A binder for this site on a phage protein has to meet two kinds of surface at once: a helix bearing aromatic side chains, and a neighbouring strand where nonpolar and charged residues alternate. The binder here is a nanobody (VHH). All structures and outcomes come from computational prediction, and none has been checked by experiment.

Target sequence: MVGISMRDTERNILNIFKTLFDEYTLSNQRALLEIERNHHGYLSINFLHYHDSYKTNNKLVQIHEINPDIHERIKNLIIEVLRGHRKIKKGA

Starting nanobody: QLQLVESGGGLVQAGGSLRLSCTASGFFLLMGWFRQGPGKEREFVASIIVFVSVTYYADSVKGRFTISRDNAKNTLYLQMNSLKSEDTAVYYCAAASYVNVPLVGRQEEFKYWGKGTRVTVSS

Folding the sequences together gives this model.
């Protein structure tokens, strides 16, 4: 059994959300930023970016509390998108 | 199982102050206060994104009302100062297990509601 504390990962997701919230309020990008807690108490951040270059005019990126290995990478991706420096690619 | 219980309502003279409390039995990510005055639709008062302590206010209460939360007690507060007759309403505590940032003031985003506490502001 992995010894990772759920409180540490929960705290990390909340810290990431605060950073993304600050970037979101400064951004001119069309986007939705959400955080939710599921029935098991785990957090997820949902980021939906709108752009006409996407096939369906939007792309969703998620950060799940239970996948901590990707937290920093996906946080940085979302920040870059909010700053207008890149778009979400398949497999990014 | 998830419950929100308001307290602290009452009769107060204009210019006075009142503090509302809302105790939650579960952990929510978004909490807020709405109010419904006589003959009016329910309207947004204030909300807070729990744990990161980001707050929002309706223009009509900004500068007079303060939303806050005691995370250890899982209790939401609304400090109401400089009360006016227009503030007379039933005040509702509301909450959600998610936050959609553009919509933190929309009542449709709040899935859990208390019974309300009445505030009457007299001249």
């Amino acid at each position: 059994m992995v010894g990772i504390s759920m409180r540490d990962t929960e705290r990390n997701i909340l810290n990431i959300f605060k950073t993304l919230f600050d970037e979101y309020t400064l951004s001119n990008q069309r986007a939705l930023l959400e955080i939710e807690r599921n029935h098991h108490g785990y957090l997820s951040i949902n980021f939906l970016h709108y752009h006409d270059s996407y096939k369906t005019n939007n792309k969703l990126v998620q950060i799940h509390e239970i996948n901590p290995d990707i937290h920093e990478r996906i946080k940085n991706l979302i920040i870059e998108v909010l700053r207008g420096h890149r778009k979400i690619k398949k497999g990014a | 199982q998830l419950q929100l219980v308001e307290s602290g309502g009452g009769l107060v003279q204009a210019g006075g102050s009142l503090r509302l409390s809302c105790t939650a039995s579960g952990f929510f990510l978004l909490m807020g206060w709405f109010r419904q005055g006589p003959g009016k639709e329910r309207e947004f008062v204030a909300s807070i994104i729990v744990f990161v302590s980001v707050t929002y206010y309706a223009d009509s209460v900004k500068g007079r009302f303060t939303i806050s939360r005691d995370n250890a007690k899982n209790t939401l507060y609304l400090q109401m100062n400089s009360l006016k007759s227009e503030d007379t309403a039933v005040y509702y505590c509301a909450a959600a297990s998610y936050v959609n940032v553009p919509l933190v003031g929309r009542q449709e985003e709040f899935k859990y509601w208390g019974k309300g506490t009445r505030v009457t502001v007299s001249s």

Numbering is sequential along each chain and follows no antibody scheme. Each step mutates the incumbent, the best binder so far, and only improvements are carried forward.

## Step 1: Val52 to Leu and Asn100 to Arg

In the starting design, Val52 touches target Lys18, and Asn100 hydrogen-bonds to target Glu34. The double variant's affinity is estimated to be far higher than that of the start, and it becomes the incumbent.

Leu52 spans target Phe17, Lys18 and Phe21, Arg100 forms a salt bridge with Glu34, and binder Phe51 gains contact with target Phe17 and Ile35. Fuller coverage of the helix and charge pairing may both help, but their shares cannot be separated.

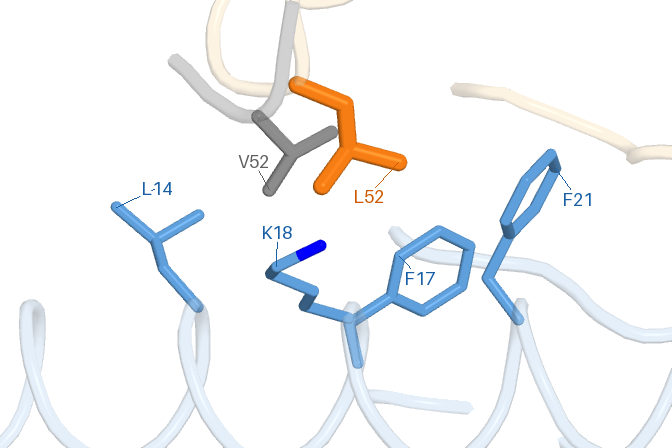
Val52 to Leu beside target Leu14, Phe17, Lys18 and Phe21, with the old side chain gray, the new one orange and target residues blue. These views use one predicted model apiece and draw its polar contacts as dashes; the discussion ignores those that don't recur across predictions.

## Step 2: Val54 to Met

Val54 rests against target Phe21. The binder with Met54 should bind less avidly than the incumbent. Methionine still meets the ring, but binder Val101 loses its packing against target Leu33, so the longer side chain may disturb the fit nearby.

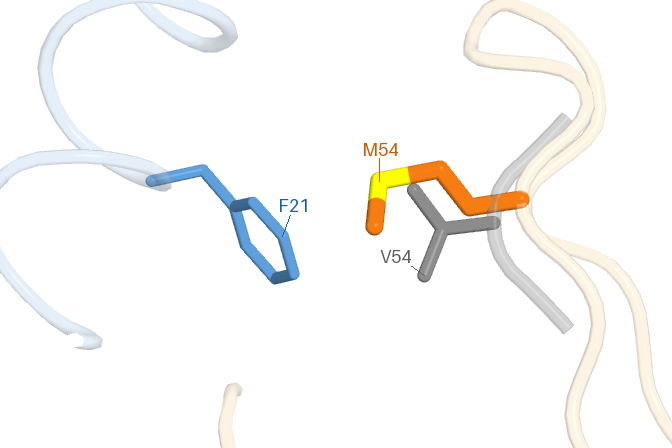
Val54 to Met beside target Phe21.

## Step 3: Val99 to Arg

Val99 lies against target Ile35, and their backbones share a hydrogen bond. With arginine, predicted binding goes down sharply. The variant cannot be placed reliably on the target, so its contacts are unknown. A long, charged side chain probably suits this nonpolar strand pairing much less than valine does.

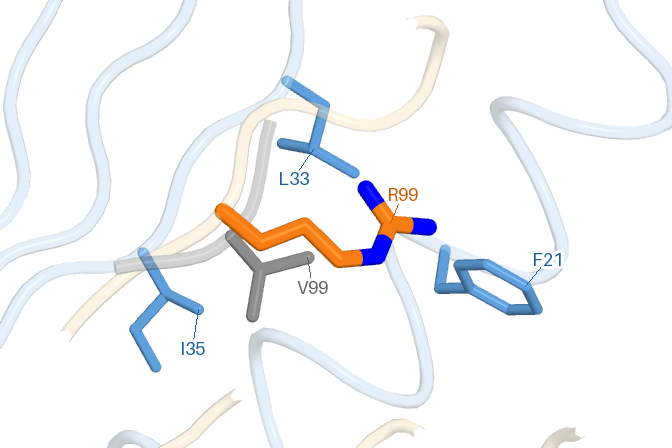
Val99 to Arg, laid onto the incumbent's pose, with target Phe21, Leu33 and Ile35.

## Step 4: Arg100 to Glu

Arg100 makes a salt bridge with target Glu34. The Glu100 variant's affinity is estimated to be far lower than the incumbent's. No dependable structure of the complex emerges, but repulsion between the two glutamates is a likely cause.

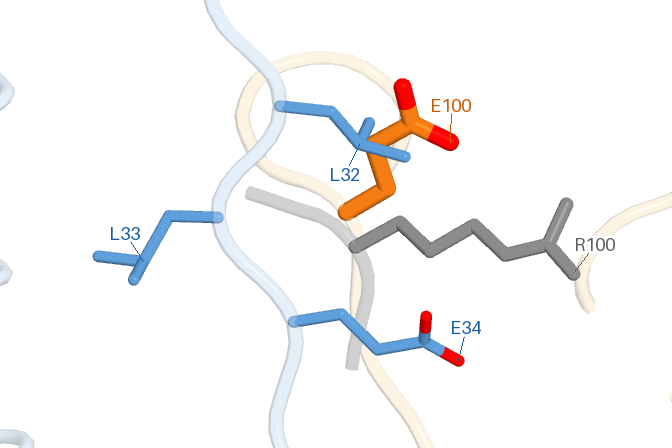
Arg100 to Glu, laid onto the incumbent's pose, with target Leu32, Leu33 and Glu34.

## Step 5: Leu29 to His

Leu29 sits against target Ile35 and Glu36. The binder with His29 should bind far less avidly than the incumbent. Histidine only grazes target Arg37 and Leu43, and the backbone hydrogen bond from binder Ser97 to Arg37 disappears. The polar ring seems unable to replace leucine's packing, which may also support the adjacent strand pairing.

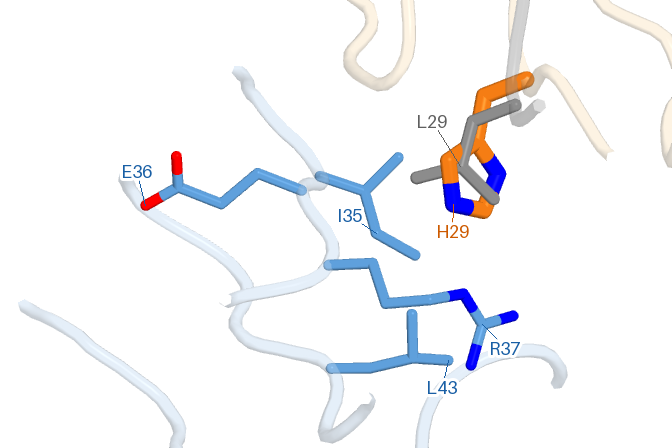
Leu29 to His among target Ile35, Glu36, Arg37 and Leu43.

## Step 6: Phe51 to Ile

Phe51 contacts target Leu14, Phe17 and Ile35. With isoleucine, predicted binding stays about where it was, so Phe51 remains. Ile51 keeps both helix contacts and gives up Ile35, which suggests that a smaller hydrophobic side chain is enough.

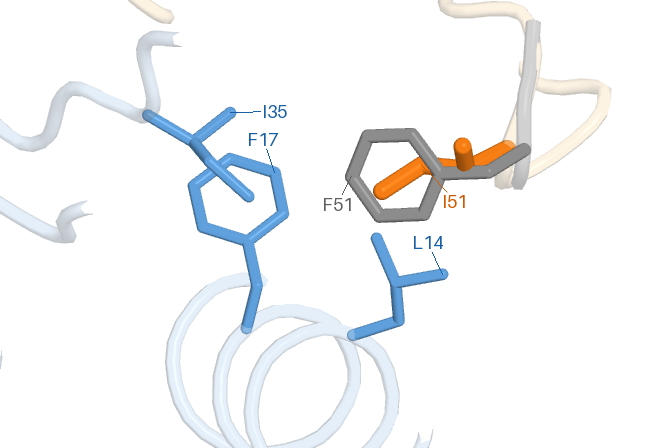
Phe51 to Ile with target Leu14, Phe17 and Ile35.

## Step 7: Ser97 to Lys

Ser97 is hydrogen-bonded to target Arg37, backbone to backbone. The Lys97 variant's affinity is estimated to be lower than the incumbent's. The bond survives, so the cost may come from placing a positive charge beside the arginine.

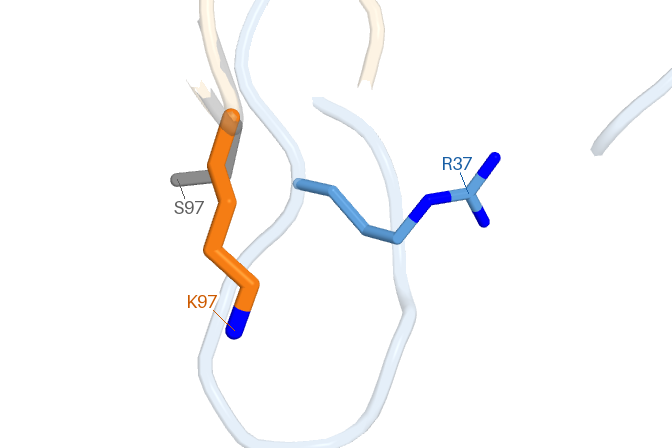
Ser97 to Lys beside target Arg37.

## Step 8: Ser97 to Gln

Ser97 holds target Arg37 through the backbone alone. The binder with Gln97 should bind more avidly than the incumbent, and takes its place. Glutamine keeps the backbone bond, lies along Arg37 and adds a further hydrogen bond to it. It apparently offers reach without lysine's unfavourable charge.

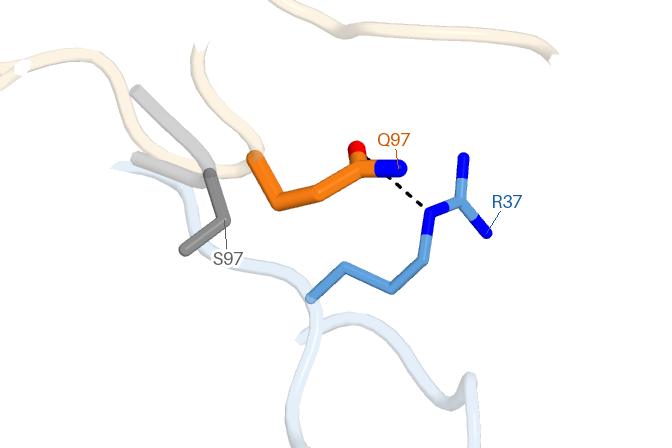
Ser97 to Gln beside target Arg37.

## Step 9: Val101 to Ile

Val101 nestles against target Phe21 and Tyr24 while its backbone bonds to that of target Leu33. With isoleucine, modelled binding is essentially unchanged, and valine stays. Ile101 retains these interactions and adds packing with Leu33, so the extra carbon seems to fit without bringing a clear benefit.

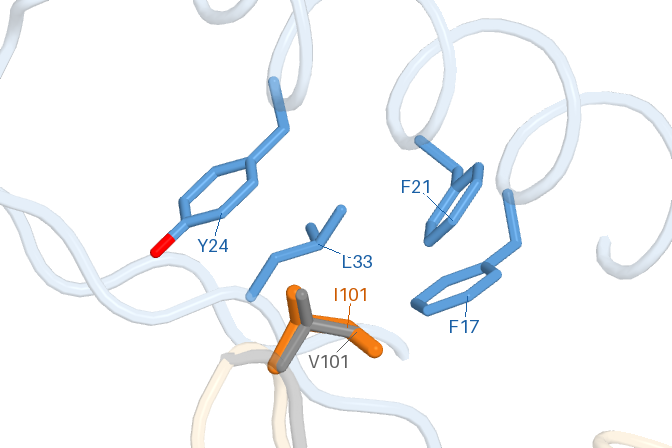
Val101 to Ile among target Phe17, Phe21, Tyr24 and Leu33.

## Step 10: Pro102 to Gly

Pro102 brushes target Tyr24, Ala31 and Leu32. The Gly102 variant's affinity is estimated to be close to that of the incumbent, which stands. Glycine makes no lasting contact, and binder Phe51 loses a contact it has in the incumbent with target Lys18. Neither that contact nor the proline ring appears to contribute much.

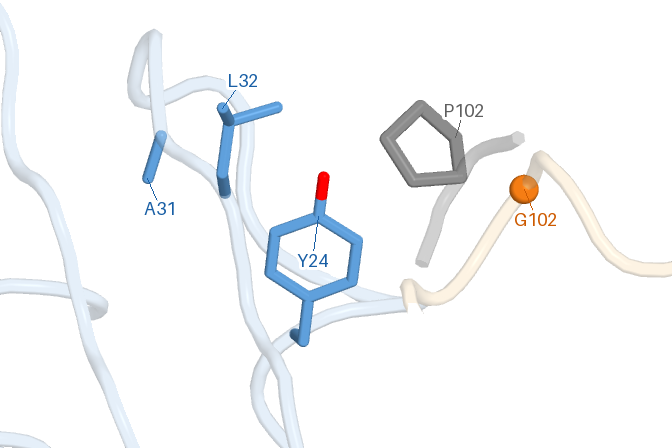
Pro102 to Gly near target Tyr24, Ala31 and Leu32.

## Step 11: Ile49 to Leu

Ile49 only just reaches target Phe21. The binder with Leu49 should bind about as avidly as the incumbent, and is not kept. Leucine meets Phe21 more fully and binder Val101 gains target Phe17, while binder Phe51 loses target Lys18. These shifts may be minor or may cancel.

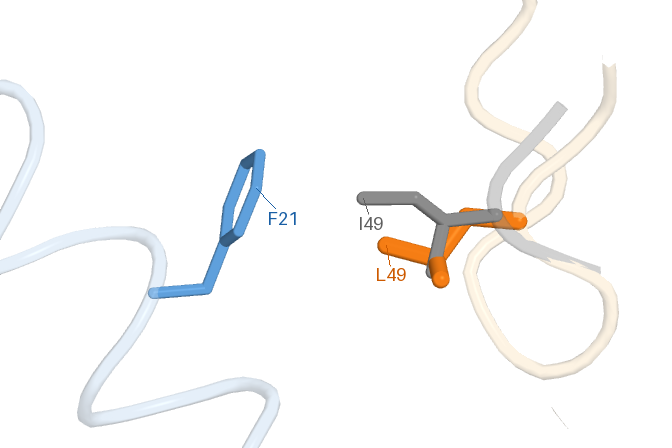
Ile49 to Leu beside target Phe21.

## Step 12: Phe51 to Ile and Val101 to Gln

Phe51 touches target Leu14, Phe17, Lys18 and Ile35, and Val101 lies against target Phe21 and Tyr24. With both mutations, predicted binding goes down.

Ile51 keeps only Leu14 and Lys18, while Gln101 retains both rings and the backbone bond to target Leu33. Binder Leu52 loses target Phe17, and binder Ile49 gains target Phe21. Since Ile51 alone is neutral on the earlier incumbent in step 6, the likelier cause is a polar amide in an aromatic patch, though a joint effect is possible.

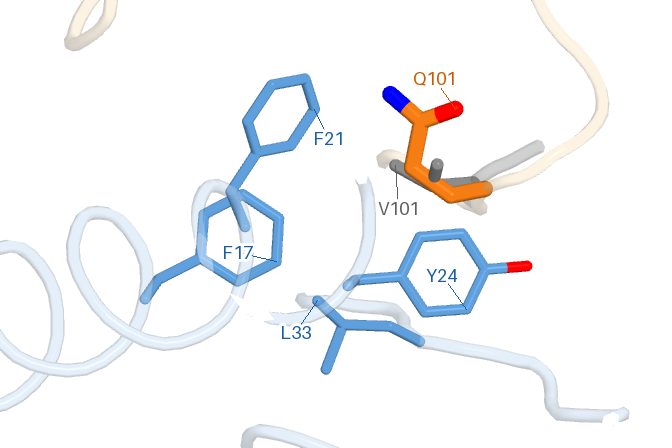
Val101 to Gln among target Phe17, Phe21, Tyr24 and Leu33.

## Step 13: Phe27 to Tyr

Phe27 makes glancing contact with target Ile4, Glu10 and Arg37. The Tyr27 variant's affinity is estimated to be near the incumbent's, so phenylalanine stays. Tyrosine settles against target Ile4 and Met6, and binder Phe51 loses target Lys18. Contact near the target's N-terminus seems to offer little net gain.

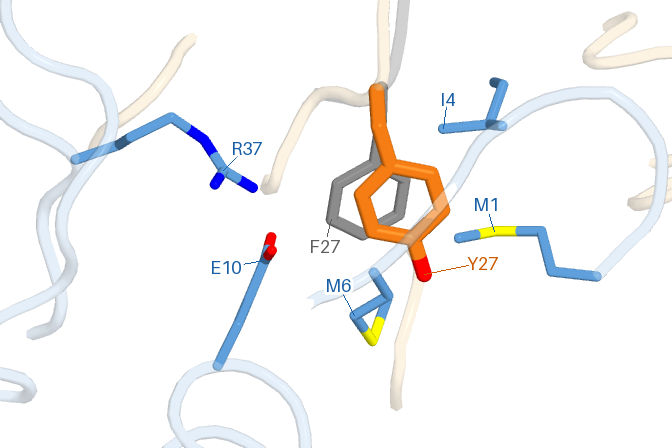
Phe27 to Tyr with target Met1, Ile4, Met6, Glu10 and Arg37.

## Step 14: Gln97 to Asp

Gln97 engages target Arg37 through packing and hydrogen bonds. The binder with Asp97 should bind about as avidly as the incumbent, which keeps glutamine. Aspartate preserves the packing and backbone bond, and trades the other hydrogen bond for a salt bridge. Arg37 seems to accept a neutral or an acidic partner about equally.

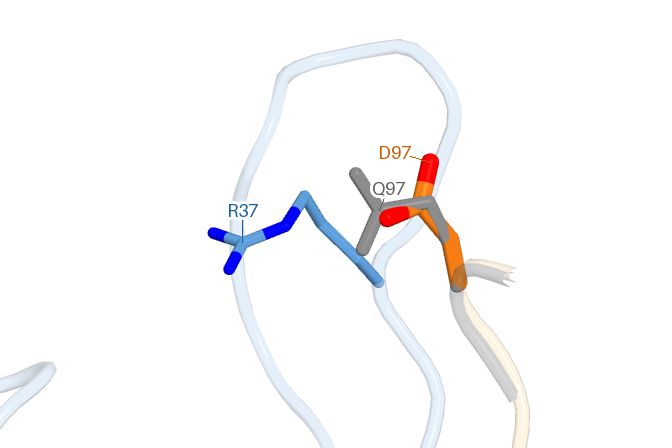
Gln97 to Asp beside target Arg37.

## Step 15: Tyr98 to Arg

Tyr98 leans on target Glu34 and hydrogen-bonds to it. With arginine, predicted binding goes up, and the variant becomes the incumbent.

Arg98 contacts both target Glu34 and Glu36, and binder Pro102 closes onto target Leu32, although binder Arg100 loses its salt bridge to Glu34. A positive charge near two glutamates plausibly helps, even though Arg98 forms no salt bridge in this model.

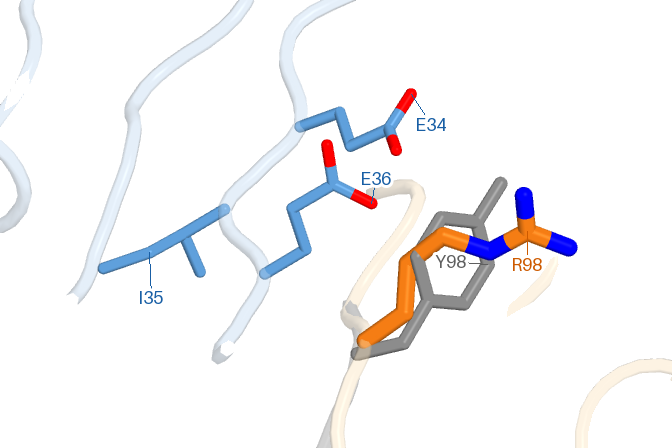
Tyr98 to Arg along target Glu34, Ile35 and Glu36.

## Step 16: Val54 to Leu

Val54 still sits against target Phe21. The Leu54 variant's affinity is estimated to be lower than the incumbent's. Leucine touches the same ring, so the contacts do not explain the drop. Together with methionine in step 2, it suggests that this position prefers a short, beta-branched side chain.

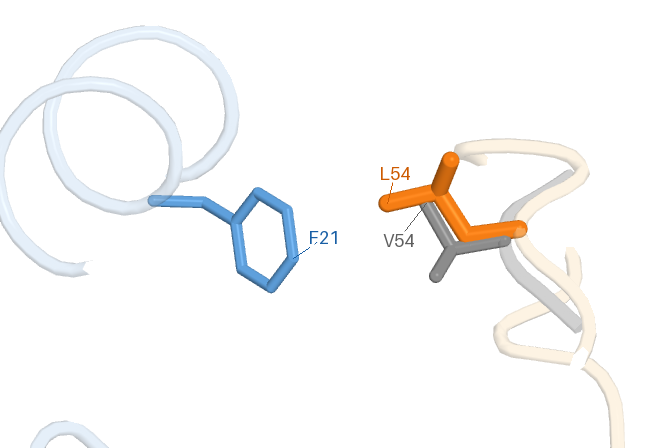
Val54 to Leu beside target Phe21.

## Step 17: Leu52 to Ile

Leu52 covers target Phe17, Lys18 and Phe21. The binder with Ile52 should bind roughly as avidly as the incumbent, and leucine is retained. Isoleucine reaches the same residues, though binder Phe51 loses target Phe17 and Ile35. Either isomer appears to cover this part of the helix adequately.

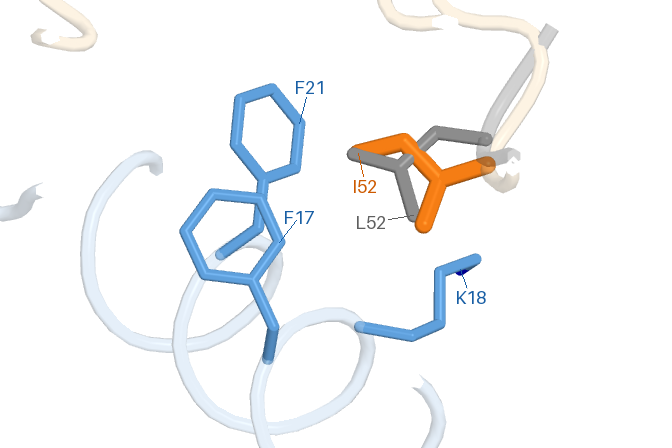
Leu52 to Ile with target Phe17, Lys18 and Phe21.

## Step 18: Tyr56 to Asp

Tyr56 skims target Phe21. With aspartate, computed binding holds about level, and the mutation is dropped. Asp56 has no persistent contact, suggesting a peripheral position. Binder Arg98 and Arg100 gain salt bridges to target Glu36 and Glu34 respectively, perhaps offset by lost packing of Arg100 with Glu34 and of binder Pro102 with target Leu32.

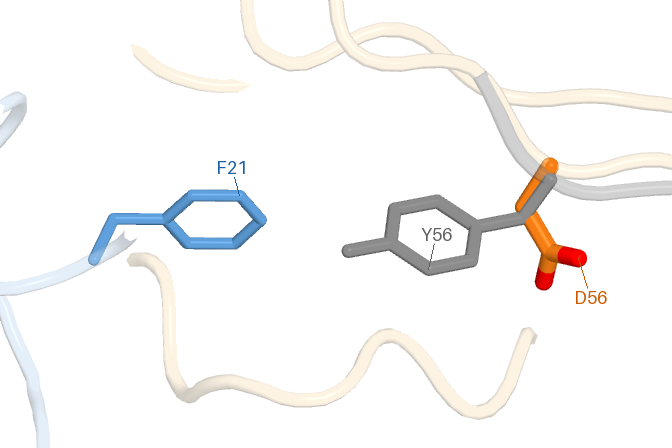
Tyr56 to Asp near target Phe21.

## Step 19: Phe27 to Glu

Phe27 now has only a faint contact with target Arg37. The Glu27 variant's affinity is estimated to be close to that of the incumbent, which stays. Glutamate finds no stable partner on the target. As with tyrosine in step 13, the position seems to matter little.

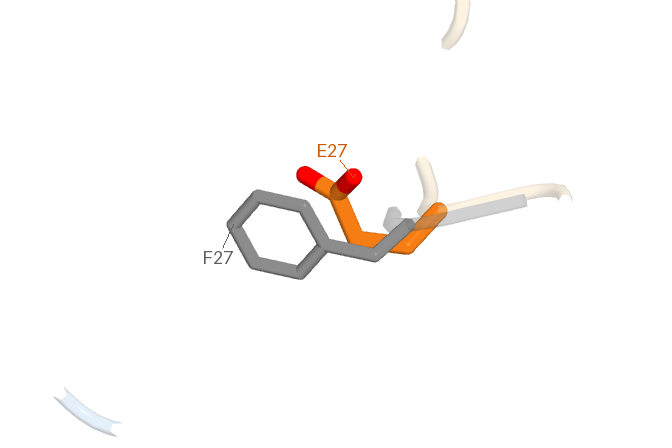
Phe27 to Glu, with no target residue close enough to be drawn.

## The best design

The best design is the incumbent from step 15, which carries Val52 to Leu, Ser97 to Gln, Tyr98 to Arg and Asn100 to Arg. It is predicted to bind far more strongly than the start, and its interface is modelled with confidence.

Final sequence: QLQLVESGGGLVQAGGSLRLSCTASGFFLLMGWFRQGPGKEREFVASIIVFLSVTYYADSVKGRFTISRDNAKNTLYLQMNSLKSEDTAVYYCAAAQRVRVPLVGRQEEFKYWGKGTRVTVSS

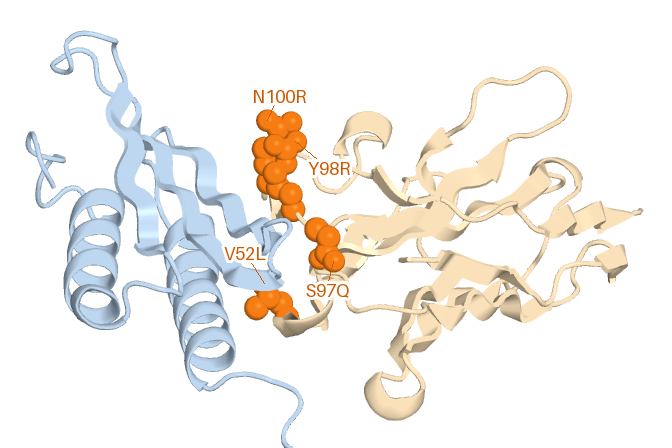
The whole final complex, with the target pale blue, the binder pale orange and the side chains that differ from the start as orange spheres.

## What the predictions favour

The predictions favour a binder whose residues 97, 99 and 101 pair backbones with target Arg37, Ile35 and Leu33. Side chains along this stretch do best when they match their neighbours: glutamine or aspartate at 97 beside target Arg37, arginines at 98 and 100 by the target's glutamates, valine at 99, and valine or isoleucine at 101 against the aromatic rings.

Around that pairing, they favour hydrophobic packing from binder Leu29 on the strand and, on the helix, from phenylalanine or isoleucine at 51, leucine or isoleucine at 52, and a compact valine at 54. Binder positions 27, 49, 56 and 102 tolerate the mutations tried.

The changes to avoid, because they are expected to weaken binding, are like charges facing the target (Lys97, Glu100), longer side chains at 54, and polar or charged residues at the binder's nonpolar contacts (His29, Arg99 and probably Gln101).